Minibinder design against bacterial adenylate kinase

Target sequence: MKFVFLGPPGAGKGTQAARMAVRFNVQHASTGDMFRKAAAAGSELGRTVKDYLDSGRLVPDELTSRVVEELVLDAGDGYILDGYPRTLGQAEALAANLERRGLRLDGVVYFDLSDQEAVRRLTGRLVCSGCGRNYHREFMPPKATDVCDDCGAALRVRSDSAEDVVRQRLAVYHEMTEPLVRYYRDRGLLENVDASAAPDDVERATGALLERLARSEGDR

Starting binder: DDDDDSSSSARRRRRAQKKFQRAFKKMLKSKGSDDVEYDEEFYRDLDELLADPSTRRVALMLMFYVLD

Structure prediction before any mutation:
């Protein structure tokens, strides 16, 4: 089973990828985890990645593709790619790698969420100023408004969750990643999931979709 | 007199670079959890990087790479 998960910030893509990876016994390959593992391994590739990030420079598509190839694709096992590809260049590199090996993606799952809903979800995030525990105004509220259940310190909006910041994160997403929806749709690989539903409903829909896609590839 | 303004800009850039490196190291050590709890220093560093136009784009791209 070989899947790519796409979706904007706030869509719950990472949560669903982790749940599906456990359910189907495949690797969950998140971009952050891949960079972390590469940097910790002490390899020349990992040091190069670390140098880019430490210097405040974006990791080039070619280097990112090499990390994914080394850590995920070369293992020959099933996987869910989460945060890769994130550009057309990376998508073309992935396709070339699979073609050389006589392999195919089973599908690309797009977690569909409007910008308005993404903003609403992300701006509701809170963090305890005393102990660092996370809350959400709607989905995981504190017992008393703006007060930590554990230590009683004030809750604050997370710095990555201010509305201006969230809108800029979405702008980066649309610039860098949304064109992949078109790329994979044009190739008949794209499957949508309504990410505006509750997480358990999204999980059920995603699980059913992956079972169907894996069964279809097995018939051919 | 004007030299003081230039030195202030250089010190500002060096401080921003230190905050960037500190925040990034914490992201790398998160062990890949999507909903990682970071400390107050991380969020303060991130907020300051996002407020500075010279570092904001790079901070957003790191968030895209690591968090999104």
């Amino acid at each position: 089973m070989k899947f790519v998960f796409l979706g904007p910030p706030g869509a719950g893509k990472g949560t669903q990828a982790a749940r599906m990876a456990v359910r189907f016994n495949v690797q969950h390959a998140s971009t952050g985890d891949m960079f972390r593992k590469a940097a910790a391994a002490g390899s020349e590739l990992g040091r190069t990645v670390k140098d880019y990030l430490d210097s405040g420079r974006l990791v080039p598509d070619e280097l990112t593709s090499r990390v994914v190839e080394e850590l995920v694709l070369d293992a020959g096992d099933g996987y869910i790619l989460d945060g890769y590809p994130r550009t057309l260049g990376q998508a073309e590199a992935l396709a070339a790698n699979l073609e050389r090996r006589g392999l195919r993606l089973d599908g690309v799952v797009y977690f569909d969420l409007s910008d308005q809903e993404a903003v609403r979800r992300l701006t509701g995030r809170l963090v305890c100023s005393g102990c660092g525990r996370n809350y959400h105004r709607e989905f995981m509220p504190p017992k008393a408004t703006d007060v930590c259940d554990d230590c009683g310190a004030a809750l604050r909006v997370r710095s990555d969750s201010a509305e201006d910041v969230v809108r800029q994160r979405l702008a980066v997403y649309h610039e860098m990643t949304e064109p992949l929806v078109r790329y994979y749709r044009d190739r008949g690989l794209l499957e949508n999931v309504d990410a505006s539903a509750a997480p358990d409903d999204v999980e059920r829909a995603t699980g059913a979709l992956l079972e169907r896609l894996a069964r279809s590839e097995g018939d051919r | 007199d004007d030299d003081d303004d230039s030195s202030s800009s250089a010190r500002r850039r060096r401080r921003a670079q230190k905050k960037f490196q500190r925040a990034f190291k914490k992201m790398l050590k998160s062990k890949g959890s999507d909903d990682v709890e970071y400390d107050e220093e991380f969020y303060r560093d991130l907020d300051e990087l996002l407020a500075d136009p010279s570092t904001r784009r790079v901070a957003l791209m790191l968030m895209f790479y690591v968090l999104d």

The site included target residues L53 to V59, R86, the V127 to N134 segment, the R158 to D160 loop and the helical stretch from V165 to M176. The binder faced it with three helices. All structures and outcomes here were computed predictions, not experimental measurements. Each variant was made from the best design so far, called the parent sequence. Changes always refer to binder residues.

Variant 1 combined D34->P, E37->Q and Y65->F. In the binder's loop, D34 had no stable contact and E37 grazed target N134, while Y65 in helix 3 rested against target L58 and R86. Predicted affinity diminished versus the parent sequence. The complex could not be modelled reliably, and the cost could not be assigned to any one change.

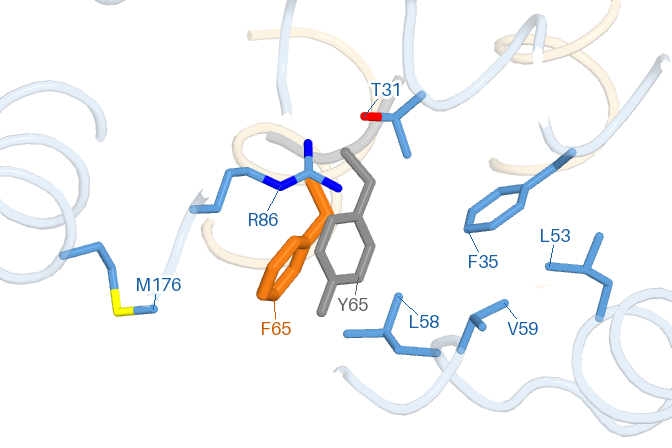
Y65->F near target L58 and R86, with the old side chain gray, the new one orange and target residues blue. Each close-up shows one of several predicted models, with close polar atoms joined by dashes; some don't hold up in repeat predictions, and the text doesn't count them.

Variant 2 combined K29->Y, E37->D and R56->W. K29 in helix 1 brushed target R36, E37 brushed target N134, and R56 in helix 3 hydrogen-bonded to target Q168. The set was predicted to impair binding severely, and no dependable geometry emerged for the complex. Replacing a flexible hydrogen-bond donor with a bulky ring at 56 may have contributed, but that change was not tested alone.

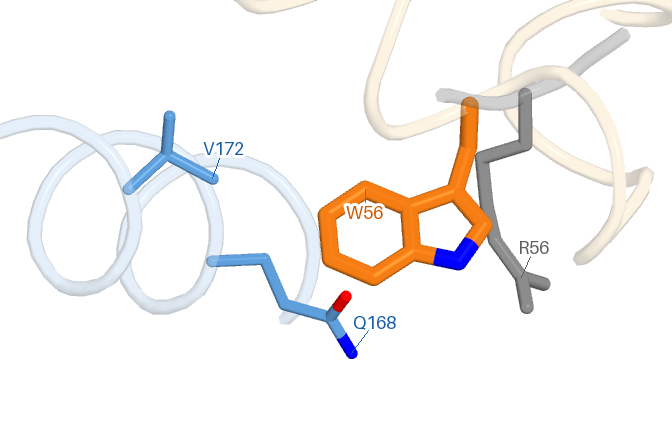
R56->W with target Q168 and V172.

Variant 3 combined K31->Y, L46->V and L60->Y. K31 in helix 1 lightly touched target D33 and R36, L46 in helix 2 lay against target D160, and L60 in helix 3 met target Q168 and R169. This binder underperformed the parent sequence in the prediction, and its placement was uncertain. Shortening one contacting leucine or enlarging the other could have spoiled the fit.

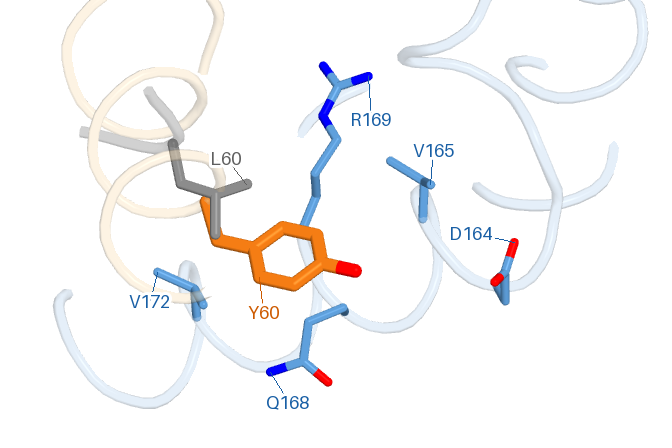
L60->Y among target V165, Q168, R169 and V172.

Variant 4 carried F64->H alone. F64 in helix 3 nestled among target R86, V172, Y173 and M176. Predicted engagement with the target faded, with no trustworthy arrangement of the complex. Histidine is smaller and more polar, so this parent may have depended on phenylalanine's hydrophobic contact with that patch.

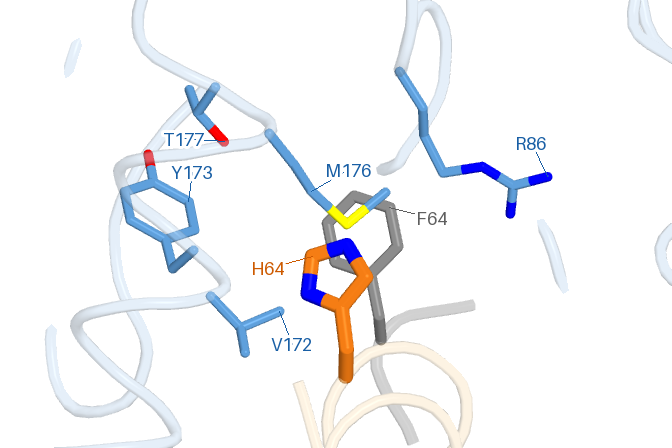
F64->H with target R86, V172, Y173 and M176.

Variant 5 carried E37->H, at the loop position that skimmed target N134. Predicted affinity was retained, and the parent sequence stayed in place. H37 leaned on target G132 and hydrogen-bonded to its backbone, while binder Y65 gained a backbone hydrogen bond to target R86. These additions brought no clear benefit, perhaps because exposed hydrogen bonds largely replace bonds to water.

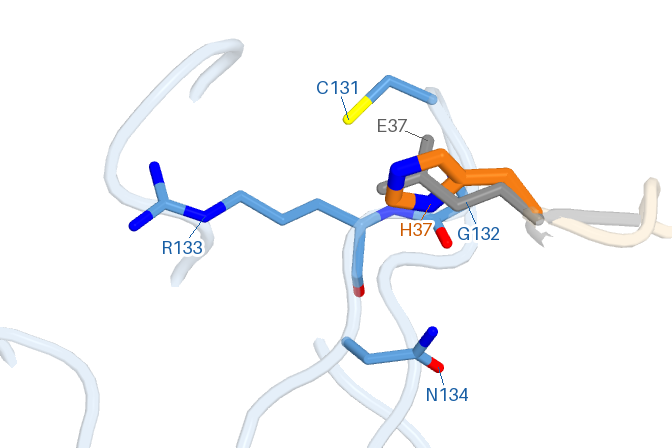
E37->H beside target G132, R133 and N134.

Variant 6 combined K31->R, E37->L and Y38->F. K31 had marginal contact with target D33 and R36, as did E37 with target N134, and loop residue Y38 had no consistent partner. The changes were predicted to weaken binding. No reliable complex was obtained, and the sparse original contacts did not explain the loss.

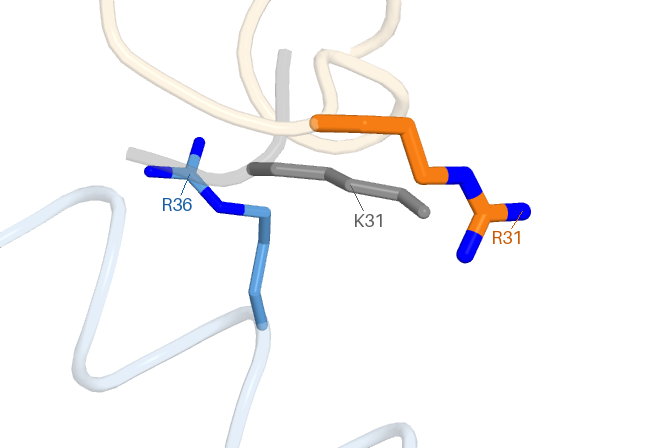
K31->R near target R36.

Variant 7 carried L46->H, replacing the helix 2 leucine that lay against target D160. The binder was predicted to fall far short of the parent sequence and could not be placed with confidence. A flat, polar ring may have fitted poorly where leucine sat, or disturbed the binder's own helix packing.

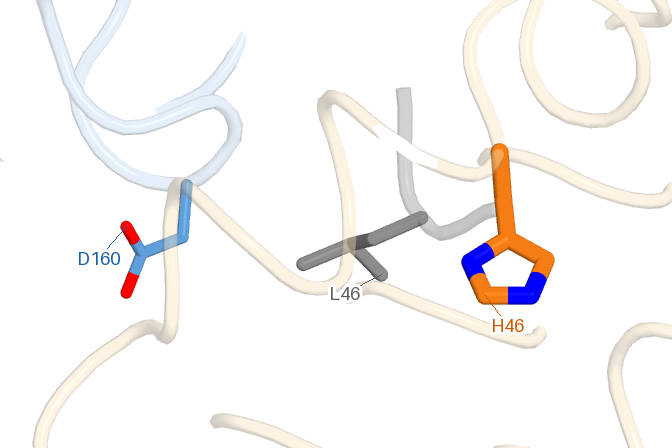
L46->H near target D160, with the variant superimposed on the parent's pose.

Variant 8 carried F24->Q in helix 1, where phenylalanine touched target L53. Modelled engagement with the target intensified, and this became the parent sequence. Q24 kept the L53 contact and added a hydrogen bond to the backbone of target R57. Binder F20, Q21 and L62 also gained contacts with target R57, D54 and L58, respectively. The amide probably suited this edge of the site because it could bond to exposed backbone, which a phenyl ring cannot do.

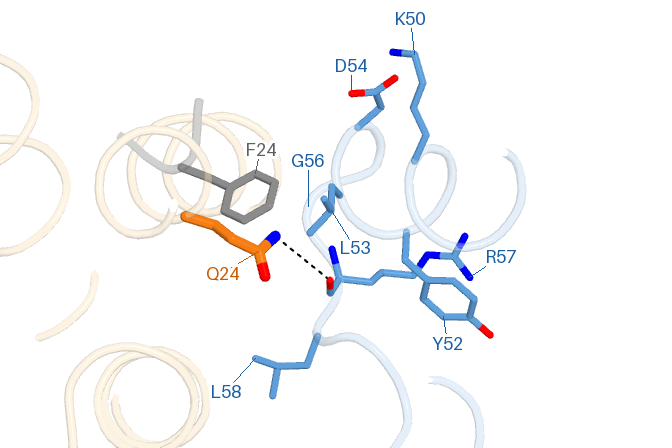
F24->Q with target L53, D54, G56 and R57.

Variant 9 combined K29->A and D68->R. K29 grazed target R36. The terminal D68 touched target P9, made a backbone hydrogen bond to target R86 and formed a salt bridge with target R169. Predicted affinity diminished versus the parent sequence. A29 still grazed R36, but R68 exchanged the old contacts for a salt bridge with target D82, and binder Y65 lost a hydrogen bond to target D61. Reversing the charge near the target's arginines seemed the likelier cause, although it was not isolated.

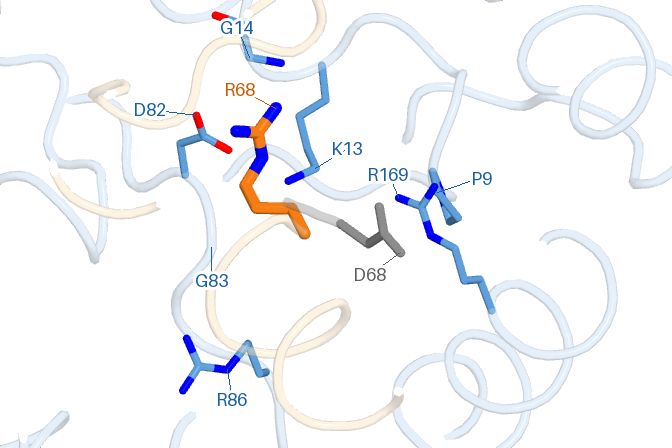
D68->R with target P9, D82, R86 and R169.

Variant 10 carried D68->V alone, at the same residue contacting target P9, R86 and R169. The change was predicted to impair binding greatly, and the binder's position was left unresolved. Valine cannot form a salt bridge, so this result and the previous one suggested that an acidic side chain suited this arginine-rich spot.

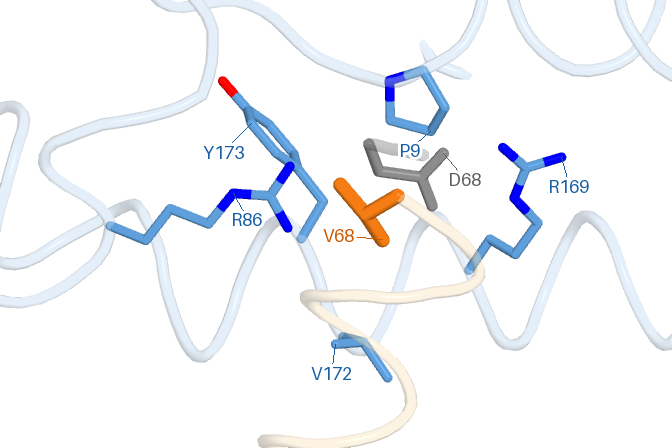
D68->V with target P9, R86 and R169.

Variant 11 combined L28->F and M61->G. L28 in helix 1 sat against target G32 and L53 and made a backbone hydrogen bond to target R36, while M61 in helix 3 touched target M176. The binder did far worse than the parent sequence in the prediction, with no credible docking. Phenylalanine may have crowded its space, and glycine both removes a side chain and tends to destabilize helices, so either could have been responsible.

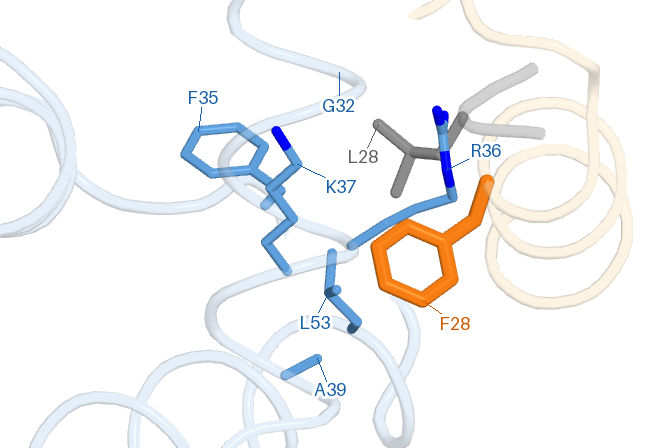
L28->F near target G32, R36 and L53, with the variant superimposed on the parent's pose.

Variant 12 combined L28->I and V66->Y. L28 contacted target G32, R36 and L53, whereas V66 in helix 3 had no lasting partner. Predicted engagement intensified, and both changes were carried forward. I28 lay against the same residues without the backbone hydrogen bond, and Y66 reached target G32 and F35. Binder K25 gained a salt bridge with target D54 and binder D68 a backbone hydrogen bond to target K13, while binder L62 left target L58. Tyrosine plausibly covered surface that valine could not reach, though the two changes were not separated.

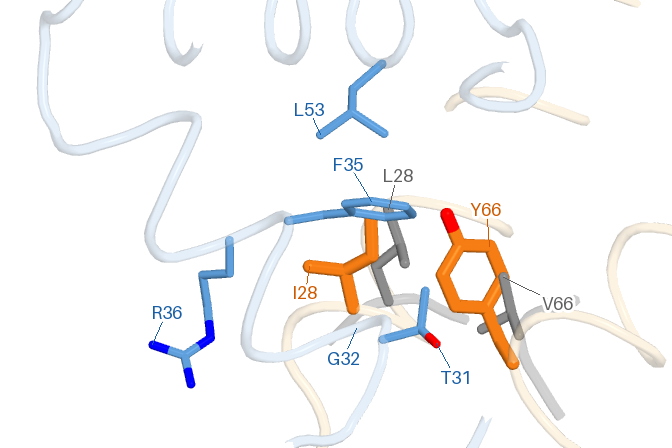
L28->I and V66->Y with target T31, G32, F35, R36 and L53.

Variant 13 carried F64->H on the updated parent, where F64 contacted target R86, V172, Y173 and M176 and made a backbone hydrogen bond to R86. Predicted affinity was retained, and the change was not kept. H64 held V172, Y173 and M176 but lost R86, and binder L46 lost target D160. The contrast with variant 4 suggested that the contacts gained since then made the interface less dependent on phenylalanine.

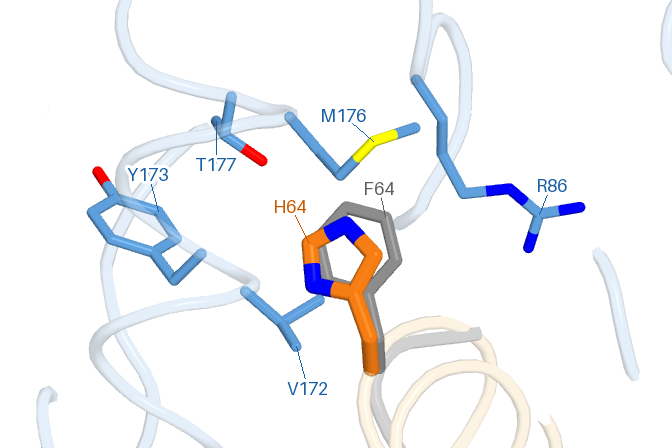
F64->H in the updated parent, with target R86, V172, Y173 and M176.

Variant 14 combined E37->H, E40->M and D47->E. E37 now rested on target R133. In helix 2, E40 skimmed target S129 and R156, and D47 formed a salt bridge with R156 and a hydrogen bond to target S159. The set was predicted to improve binding, and this variant became the parent sequence. M40 settled against S129, while H37 only brushed target G132 and R133, and E47 only brushed S159. Binder L46 lost a contact with S159, and binder D68 its bond to target K13. Methionine's closer fit may have helped, but with so much lost the contacts did not readily explain the gain.

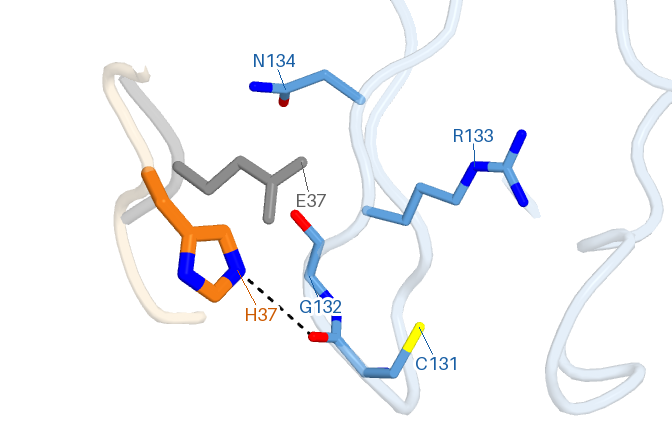
E37->H with target C131, G132, R133 and N134.

Variant 15 combined I28->Q and Y65->W. I28 lay against target G32, R36 and L53, and Y65 against target L58 and R86. The binder was predicted to underperform the parent sequence. Q28 made only a backbone hydrogen bond to R36. W65 kept the tyrosine's contacts and added backbone hydrogen bonds to target T31 and R86. Binder L62 regained L58, but binder F20 lost target R57 and L58, and binder Q21 lost target G56. A looser helix 1 may have outweighed the gains around helix 3.

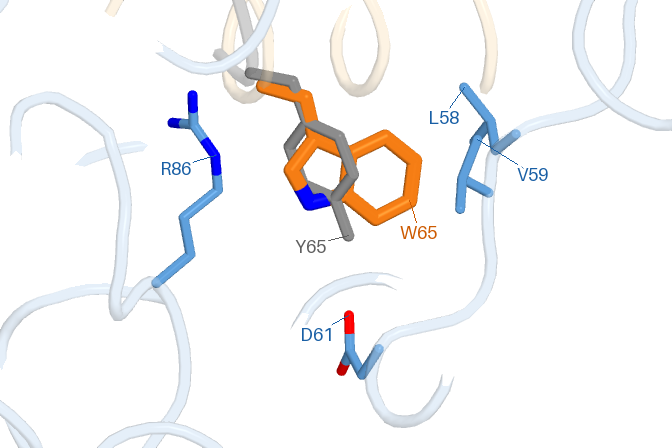
Y65->W with target L58, V59, D61 and R86.

The best design was variant 14, carrying F24->Q, L28->I, E37->H, E40->M, D47->E and V66->Y. Its interface was modelled with confidence, and its predicted binding was far better than that of the starting binder.

Final binder: DDDDDSSSSARRRRRAQKKFQRAQKKMIKSKGSDDVHYDMEFYRDLEELLADPSTRRVALMLMFYYLD

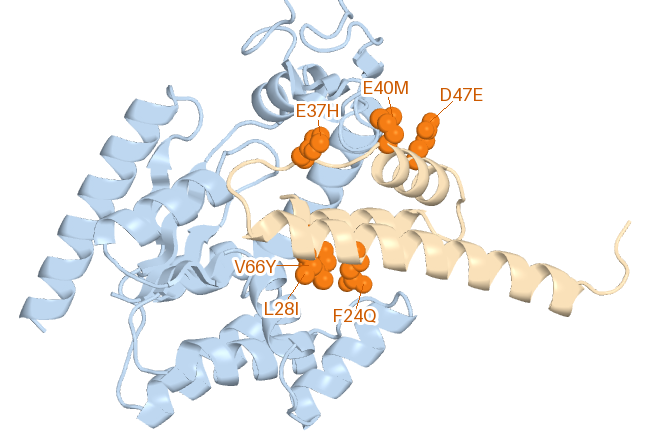
The final complex, with the target pale blue, the binder pale orange and side chains that differ from the start shown as orange spheres.

Overall, the predictions favored a binder with nonpolar contacts flanked by well-placed polar groups. In helix 1, they favored glutamine at 24 to reach the backbone of target R57, with F20 and K25 meeting target L58 and D54. An aliphatic residue at 28 appeared to suit target G32 and L53, although every change there came with another. In helix 2, they favored L46 against target D160, and the best design placed M40 on target S129 and Y43 on target V127 and R158.

In helix 3, the favored design set L60 and M63 against the target helix around R169, paired R57 with target E175, and used aromatic rings at 64 to 66 to span target M176, L58 and F35. Histidine at 64 was tolerated only in the later parent. Aspartate was preferred at 68, even though its salt bridge was not evident in the final model. The clearest things to avoid were histidine at 46 and valine at 68, with weaker evidence, from combined changes, against arginine at 68, glycine at 61, and phenylalanine or glutamine at 28.